The target is methylated-DNA--[protein]-cysteine S-methyltransferase from a Marinimicrobia bacterium.

Target sequence: MKKFQTTTRLLNIKTSFGLFGVEANKYGVCSLNLPNKPKIESLKDIDRLTAIKKHLIQAKKELEEYFSGKRKVFNLKVHLNSEPLFYLNVLEIVQKIPYAKTLSYKDIASELNNKKAVRAVGSANAQNPIPIIIPCHRVILSNGKDGNYGGGKSLKKRLINHEKQYHLSSNV

Starting minibinder: SIEEFMFEMYKMVHKEVMPNADDEDFAKYMELHDALKAGDPEKFFEIARYFEKKDPKAFKRFYEEVRRR

The two are predicted to dock like this:
Amino acid sequence: MKKFQTTTRLLNIKTSFGLFGVEANKYGVCSLNLPNKPKIESLKDIDRLTAIKKHLIQAKKELEEYFSGKRKVFNLKVHLNSEPLFYLNVLEIVQKIPYAKTLSYKDIASELNNKKAVRAVGSANAQNPIPIIIPCHRVILSNGKDGNYGGGKSLKKRLINHEKQYHLSSNV
Amino acid sequence: SIEEFMFEMYKMVHKEVMPNADDEDFAKYMELHDALKAGDPEKFFEIARYFEKKDPKAFKRFYEEVRRR
């Protein structure tokens, strides 16, 4: 099957956690570039691309709310249609990990009923094209340590601590 | 079409072969996915033969289902 090409646009978002780049097609958000990645804003003819513009504006708003601690759940449409089916299965589980909670890579492999898949789960989590919105930072090692992260270990720890901090505040 | 056949076979491999996959099987699965995405039947079926050797019964069932259509 030939690769389907769809129009995308990319909006840069300045945050207290750094510069992010959100990318969307007409179906939804398809990528979030973390601060350690190159990102070139692309908004050519955006006013004529009403579905894409809507997704980008909503993503910007919801990410700003997340970083300010006001948002714990994203209500964004995401589009992952080009990912391997196994990766989609892993990311579906990751997407359901609640704010300020974690699962291990081993927990996810067990939920997929494939104990041999721990390394493949790690690969799927690391290749997540939409980090934060699909909360791959909430997946940690079974010994409780954070593990690696595509945006660097420092950003992963900041995200985990951010959620822990605001989770406790909302419970007060 | 050849693309539809490839996609159906990829789905069968995912559903029926990959639940028992090890690291080598996952590496081949990624190659299968990449060949499907590139629309490369020669490469796709080359890799598919690896999976057929792993689970000949799943492939036999698949071929029989396709022939009925």
């Amino acid at each position: 099957m030939k690769k389907f090409q769809t129009t995308t646009r990319l909006l840069n978002i300045k945050t207290s956690f750094g510069l992010f780049g959100v990318e969307a097609n007409k179906y939804g958000v398809c990528s979030l570039n973390l601060p350690n990645k190159p990102k070139i804003e692309s908004l050519k003819d955006i006013d004529r691309l009403t579905a894409i513009k809507k997704h980008l504006i909503q993503a910007k708003k919801e990410l700003e709310e997340y970083f300010s601690g006001k948002r714990k759940v994203f209500n964004l449409k995401v589009h992952l249609n080009s990912e391997p089916l196994f990766y989609l299965n892993v990311l579906e589980i990751v997407q359901k990990i609640p704010y300020a909670k974690t699962l291990s890579y081993k927990d996810i492999a067990s939920e997929l009923n494939n104990k041999k898949a721990v390394r493949a789960v790690g690969s799927a989590n690391a290749q997540n094209p939409i980090p934060i919105i699909i909360p791959c930072h909430r997946v940690i090692l079974s010994n409780g340590k954070d593990g690696n992260y595509g945006g660097g270990k420092s950003l992963k720890k900041r995200l985990i601590n951010h959620e822990k901090q605001y989770h406790l505040s909302s419970n007060v | 079409s050849i693309e539809e056949f490839m996609f159906e076979m990829y789905k069968m491999v995912h559903k029926e072969v990959m639940p028992n996959a090890d690291d080598e099987d996952f590496a081949k699965y990624m190659e299968l996915h990449d060949a499907l995405k590139a629309g490369d039947p020669e490469k796709f079926f080359e890799i598919a033969r690896y999976f057929e050797k792993k689970d000949p019964k799943a492939f036999k069932r698949f071929y029989e289902e396709v022939r009925r259509r």

Every structure and binding outcome here is predicted by computer, and none has been measured.

The first step makes the mutation E42K in the binder's helix 3, where the glutamate has no lasting contact with the target. The change is predicted to be helpful, and the variant becomes the parent, the best design so far on which further mutations are made. K42 makes no lasting contact either, so the contacts do not explain the gain, though the shift in overall charge may matter.

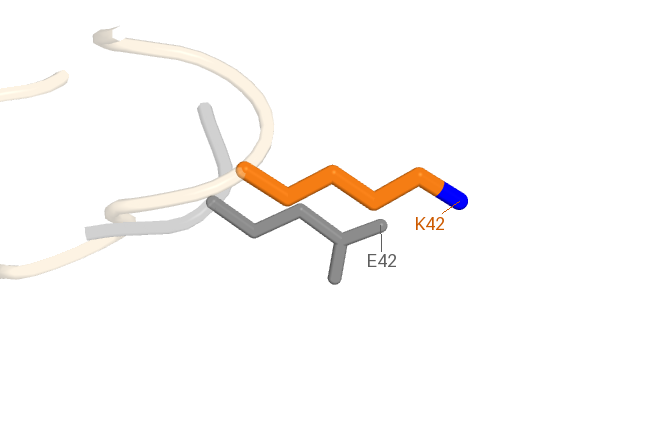
E42K, with the old side chain gray and the new one orange; target residues, blue in close-ups, are too distant to appear. Here and below, any dashes link polar atoms that lie close in one sampled model; only those that persist from model to model count as bonds in the text.

Next come M18I and P19K, near the end of helix 1, where both old residues hydrogen-bond through their backbones to target N114. The pair is expected to enhance affinity and is carried forward. I18 trades its hydrogen bond for packing against target F86, while K19 keeps the link to N114. Binder N20 and A21 add backbone hydrogen bonds to target K116 and N114, respectively. The branched isoleucine plausibly suits the aromatic ring, and removing proline may let the backbone settle against the target's loop, but neither mutation can be credited alone.

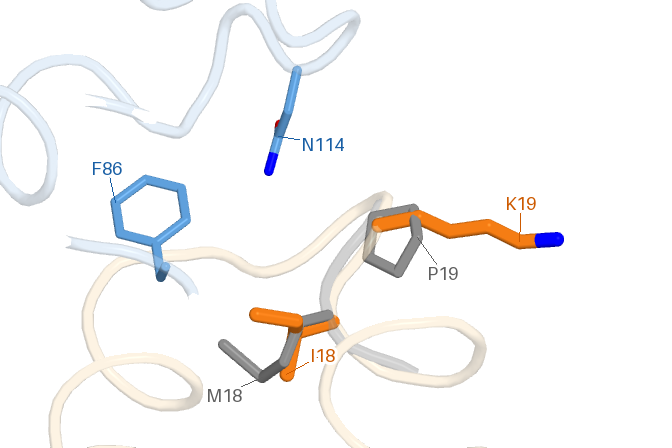
M18I and P19K beside target F86 and N114.

Y10I replaces a helix 1 tyrosine that rests against target L85 and hydrogen-bonds to its backbone. This variant scores below the parent, so Y10 stays. Isoleucine only grazes L85, and binder H33 loses its hydrogen bond to the backbone of target S82. A hydrophobic side chain alone seems insufficient here, since tyrosine offers both longer reach and a hydroxyl.

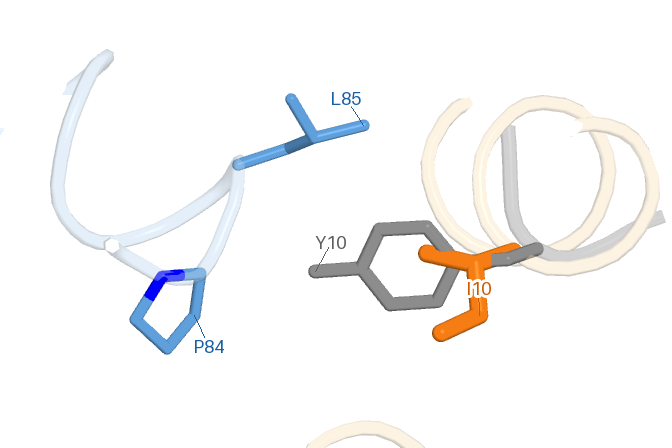
Y10I with target P84 and L85.

The following step combines S1N, Y29K and K37M. Binder S1 has no stable partner, and K37 in helix 2 brushes target K3 and S82. Y29, on the same helix, lies against target F86 and hydrogen-bonds to the backbones of L85 and F86. The combination is predicted to be very harmful and is dropped. The variant cannot be placed reliably on the target, leaving its contacts unknown. Y29K is the likeliest cause, because it exchanges an aromatic ring for a charge beside hydrophobic residues.

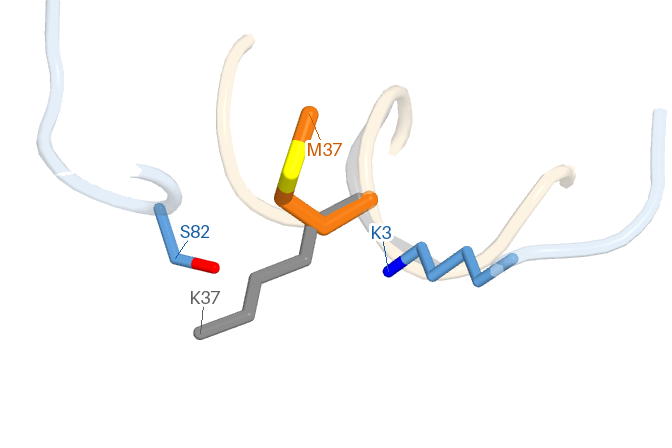
K37M overlaid on the parent's pose, near target K3 and S82.

E3D, K11R and K19R all preserve charge along helix 1. Binder E3 has no regular contact, K11 skims target L85, and the K19 backbone bonds to target N114. Together they are predicted to be harmless but bring no gain, and the parent stands. D3 lightly touches target M1, R11 still skims L85, and R19 has only faint contact with target N113 and N114. Similar side chains appear interchangeable at these peripheral positions.

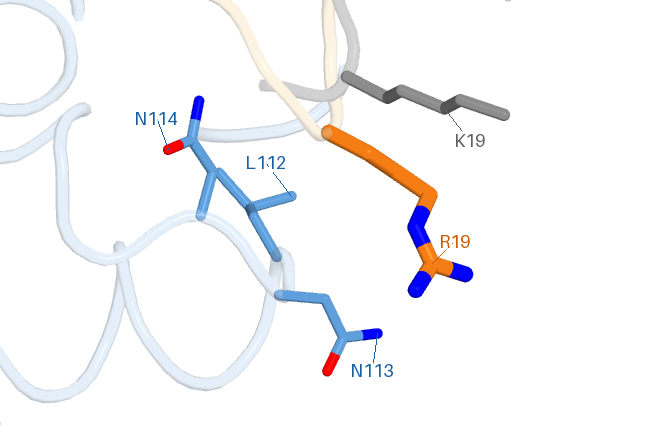
K19R alongside target L112, N113 and N114.

Another step joins F7Y and K19E in helix 1 with P56R in helix 4. Of the old residues, only K19 has a persistent contact in the parent, its backbone bond to target N114. The variant scores above the parent and replaces it. Y7 just reaches target L85, E19 grazes target N113 and N114, and R56 makes no lasting contact. Binder H33 also gains packing against target E83. That may contribute, but these modest shifts do not reveal which mutation helps.

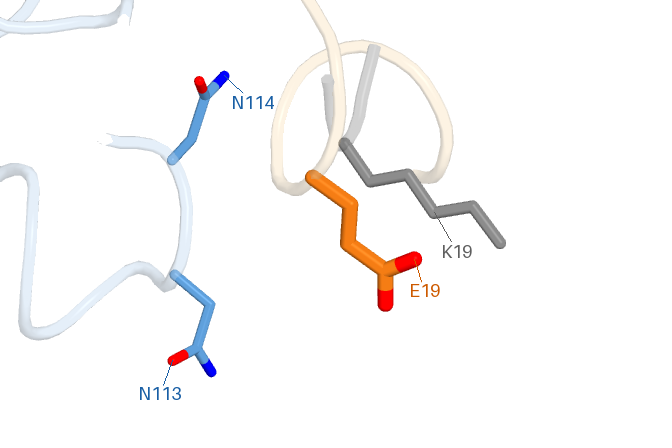
K19E next to target N113 and N114.

Y10V, H14T and I18W alter the face of helix 1 that meets the target. Binder Y10 holds target L85, H14 packs against target L85 and F86 and hydrogen-bonds to N89, and I18 contacts target F86, N89 and N114. Affinity is expected to fall sharply, and the parent is kept. No dependable binding geometry emerges. The shorter valine and threonine probably cannot reach the old partners, while tryptophan may crowd the space that isoleucine fills.

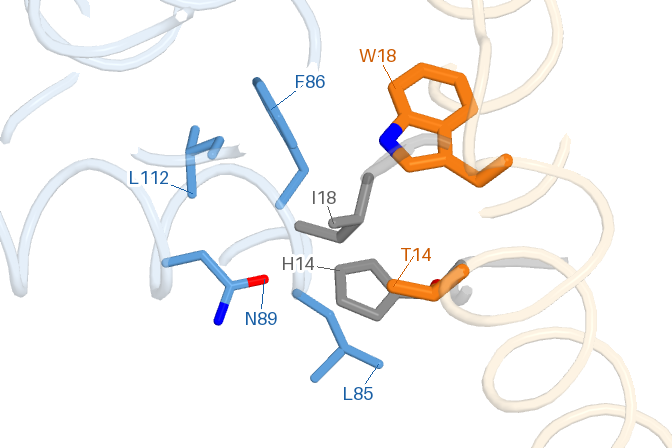
H14T and I18W superimposed on the parent's pose, with target L85, F86, N89 and L112.

D22A acts alone in the loop between helices 1 and 2, where the aspartate only brushes target K116. It scores far below the parent and is discarded. A22 now packs against K116, binder K11 packs against target L85, and the E19 backbone bonds to target N114. However, binder I18 loses its packing with target F86, and D23 loses its salt bridge to target R119. Aspartate often caps the start of a helix, so D22 may hold these neighbors in position. A residue can matter greatly while hardly touching the target.

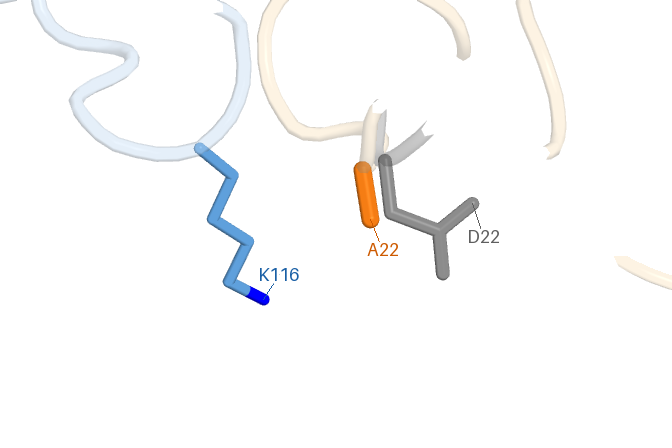
D22A beside target K116.

Back in helix 1, K11E changes a lysine that skims target L85, and H14N changes the histidine that contacts target L85, F86 and N89. The pair is expected to reduce affinity and is not adopted. Both new residues pack against L85, and N14 hydrogen-bonds to the F86 backbone. Gone are the histidine's packing with F86, its bond to N89, and the contact between binder H33 and target E83. The small amide probably replaces the ring poorly, although the charge reversal at position 11 could share the blame.

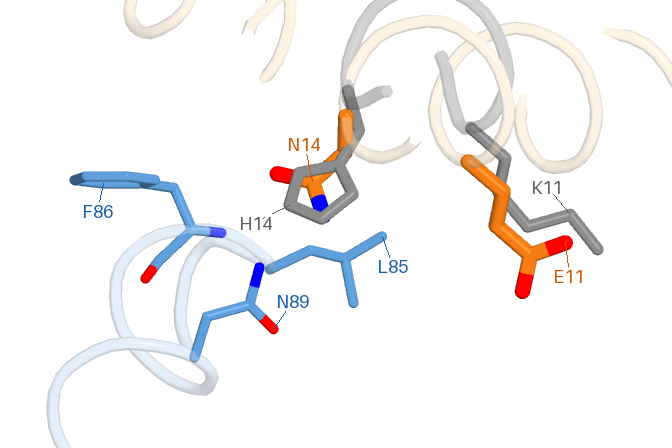
K11E and H14N with target L85, F86 and N89.

I18F, H33N and K37F are tried together. Binder I18 sits against target F86 and N89, with a backbone bond to N114. In helix 2, H33 lies on target E83 and P84 and bonds to the backbone of S82, which K37 lightly touches. The set is predicted to be strongly harmful, leaving the parent unchanged. With no trustworthy placement, the reasons are tentative: phenylalanine may be too bulky at position 18, and asparagine may cover the target's loop less well than histidine.

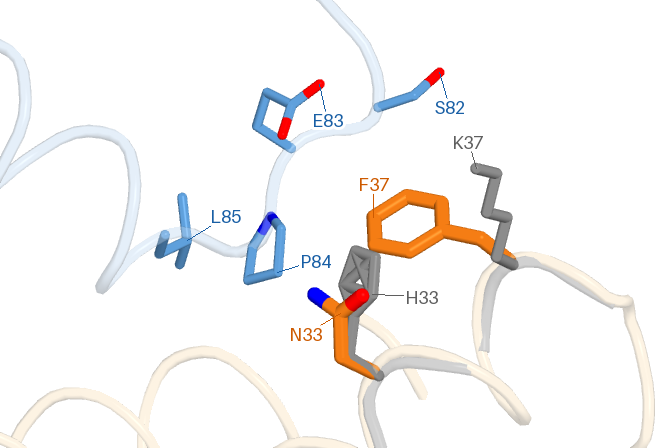
H33N and K37F laid over the parent's pose, by target S82, E83, P84 and L85.

The next step brings H14I, M30K and H33S. The two histidines engage the target stretch from S82 to N89, and M30 in helix 2 nestles against target P84 and Y87. This variant scores far below the parent and is set aside. Its position on the target is uncertain. Losing both rings probably costs packing and hydrogen bonds, and lysine would bring a charge to a surface better suited to nonpolar methionine.

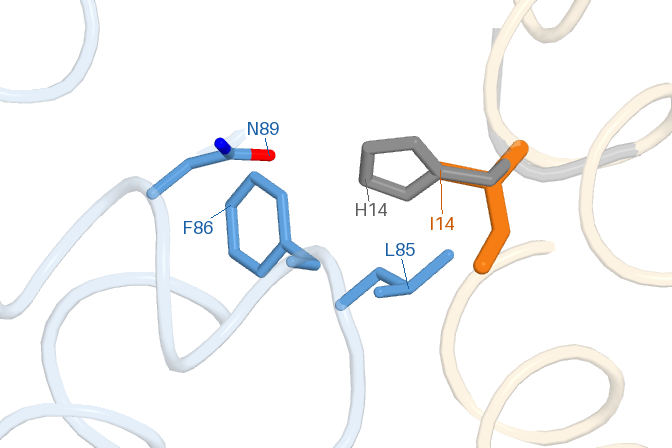
H14I overlaid on the parent's pose, with target L85, F86 and N89.

D34K in helix 2 and R49K in helix 3 replace residues with no consistent target contact. Predicted affinity is essentially unchanged, so the parent remains. Neither lysine finds a partner, and binder H33 loses its packing with target E83, suggesting that this particular contact is dispensable.

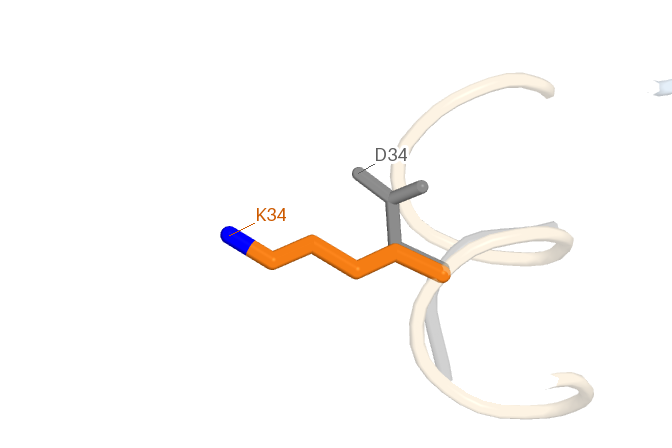
D34K, with no target residue near enough to draw.

E19K and K60E reverse two charges. Binder E19 grazes target N113 and N114, while K60 in helix 4 has no stable contact. The variant scores about level with the parent and is not retained. K19 grazes the same residues, and binder I18 loses its backbone bond to N114. Position 19 seems to accept either charge, which cautions against crediting K19E for the earlier gain.

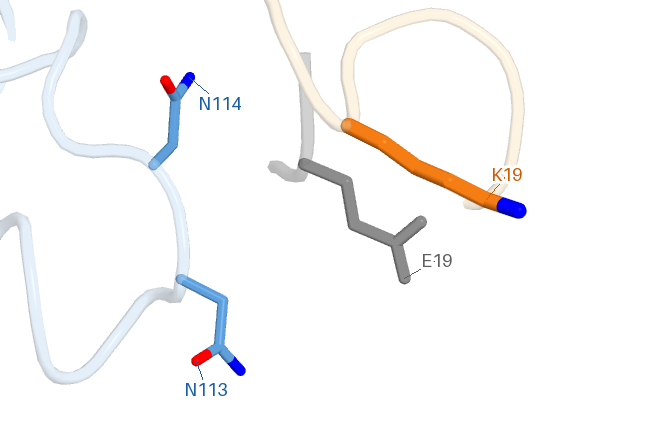
E19K near target N113 and N114.

Y10M, D22E and K37T follow. Binder Y10 packs against and hydrogen-bonds to target L85, whereas D22 and K37 only brush target K116 and S82, respectively. These mutations are expected to reduce affinity greatly, and none is kept. The prediction yields no reliable complex. Methionine lacks the tyrosine hydroxyl, and the longer glutamate may support the loop poorly. Either explanation fits the single mutations already seen at these positions.

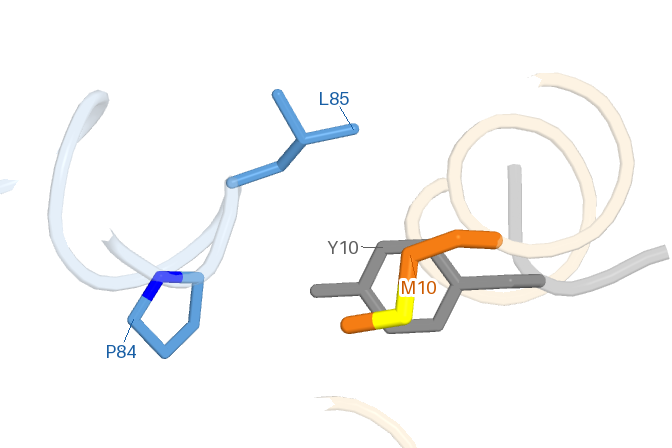
Y10M superimposed on the parent's pose, beside target P84 and L85.

A21H changes a loop alanine whose backbone bonds to target N114, and K37Y changes the lysine that skims target S82. The pair is predicted to be very harmful, and the parent is retained. The binding arrangement is too uncertain for contacts to explain the loss. Histidine may distort the binder's loop, or tyrosine may crowd the edge of the interface.

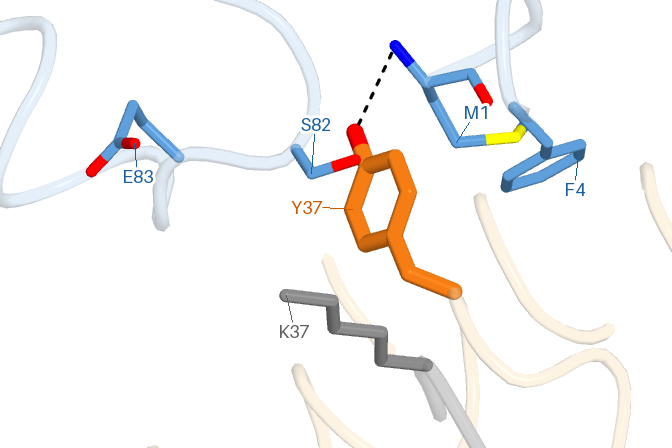
K37Y laid over the parent's pose, with target M1, F4, S82 and E83.

The best design comes from the sixth step and scores far above the start. It carries F7Y, M18I, P19E, E42K and P56R.

Final sequence: SIEEFMYEMYKMVHKEVIENADDEDFAKYMELHDALKAGDPKKFFEIARYFEKKDRKAFKRFYEEVRRR

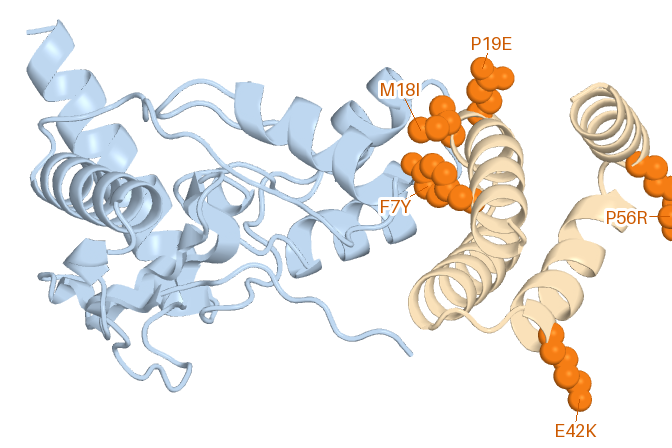
The final complex, with the target pale blue, the binder pale orange and side chains that differ from the start as orange spheres.

The predictions favor a binder that surrounds the target's hydrophobic P84, L85, F86 and Y87 while hydrogen-bonding to the nearby backbone. On helix 1, this calls for rings with polar groups at Y10 and H14, and medium-sized hydrophobic side chains at V17 and I18 against target F86. On helix 2, aromatic F26 covers target F86, A117 and A120, nonpolar M30 meets target P84 and Y87, and Y29 and H33 combine packing with hydrogen bonds to the target's backbone.

The models also favor preserving the turn between these helices. The backbones of binder V17, I18, N20 and A21 bond to target N114 or K116, acidic D23 pairs with target R119, and D22 appears to support the arrangement.

The clearest changes to avoid are removing the tyrosine at binder position 10 or the aspartate at 22. Evidence from combined mutations also argues against replacing H14 or H33, placing lysine at 29 or 30, or adding large rings at 18 or 21. Every variant that replaces K37 scores far below its parent, although each has other suspect mutations. Binder positions 19, 34, 42 and 60 appear to offer more freedom to adjust charge.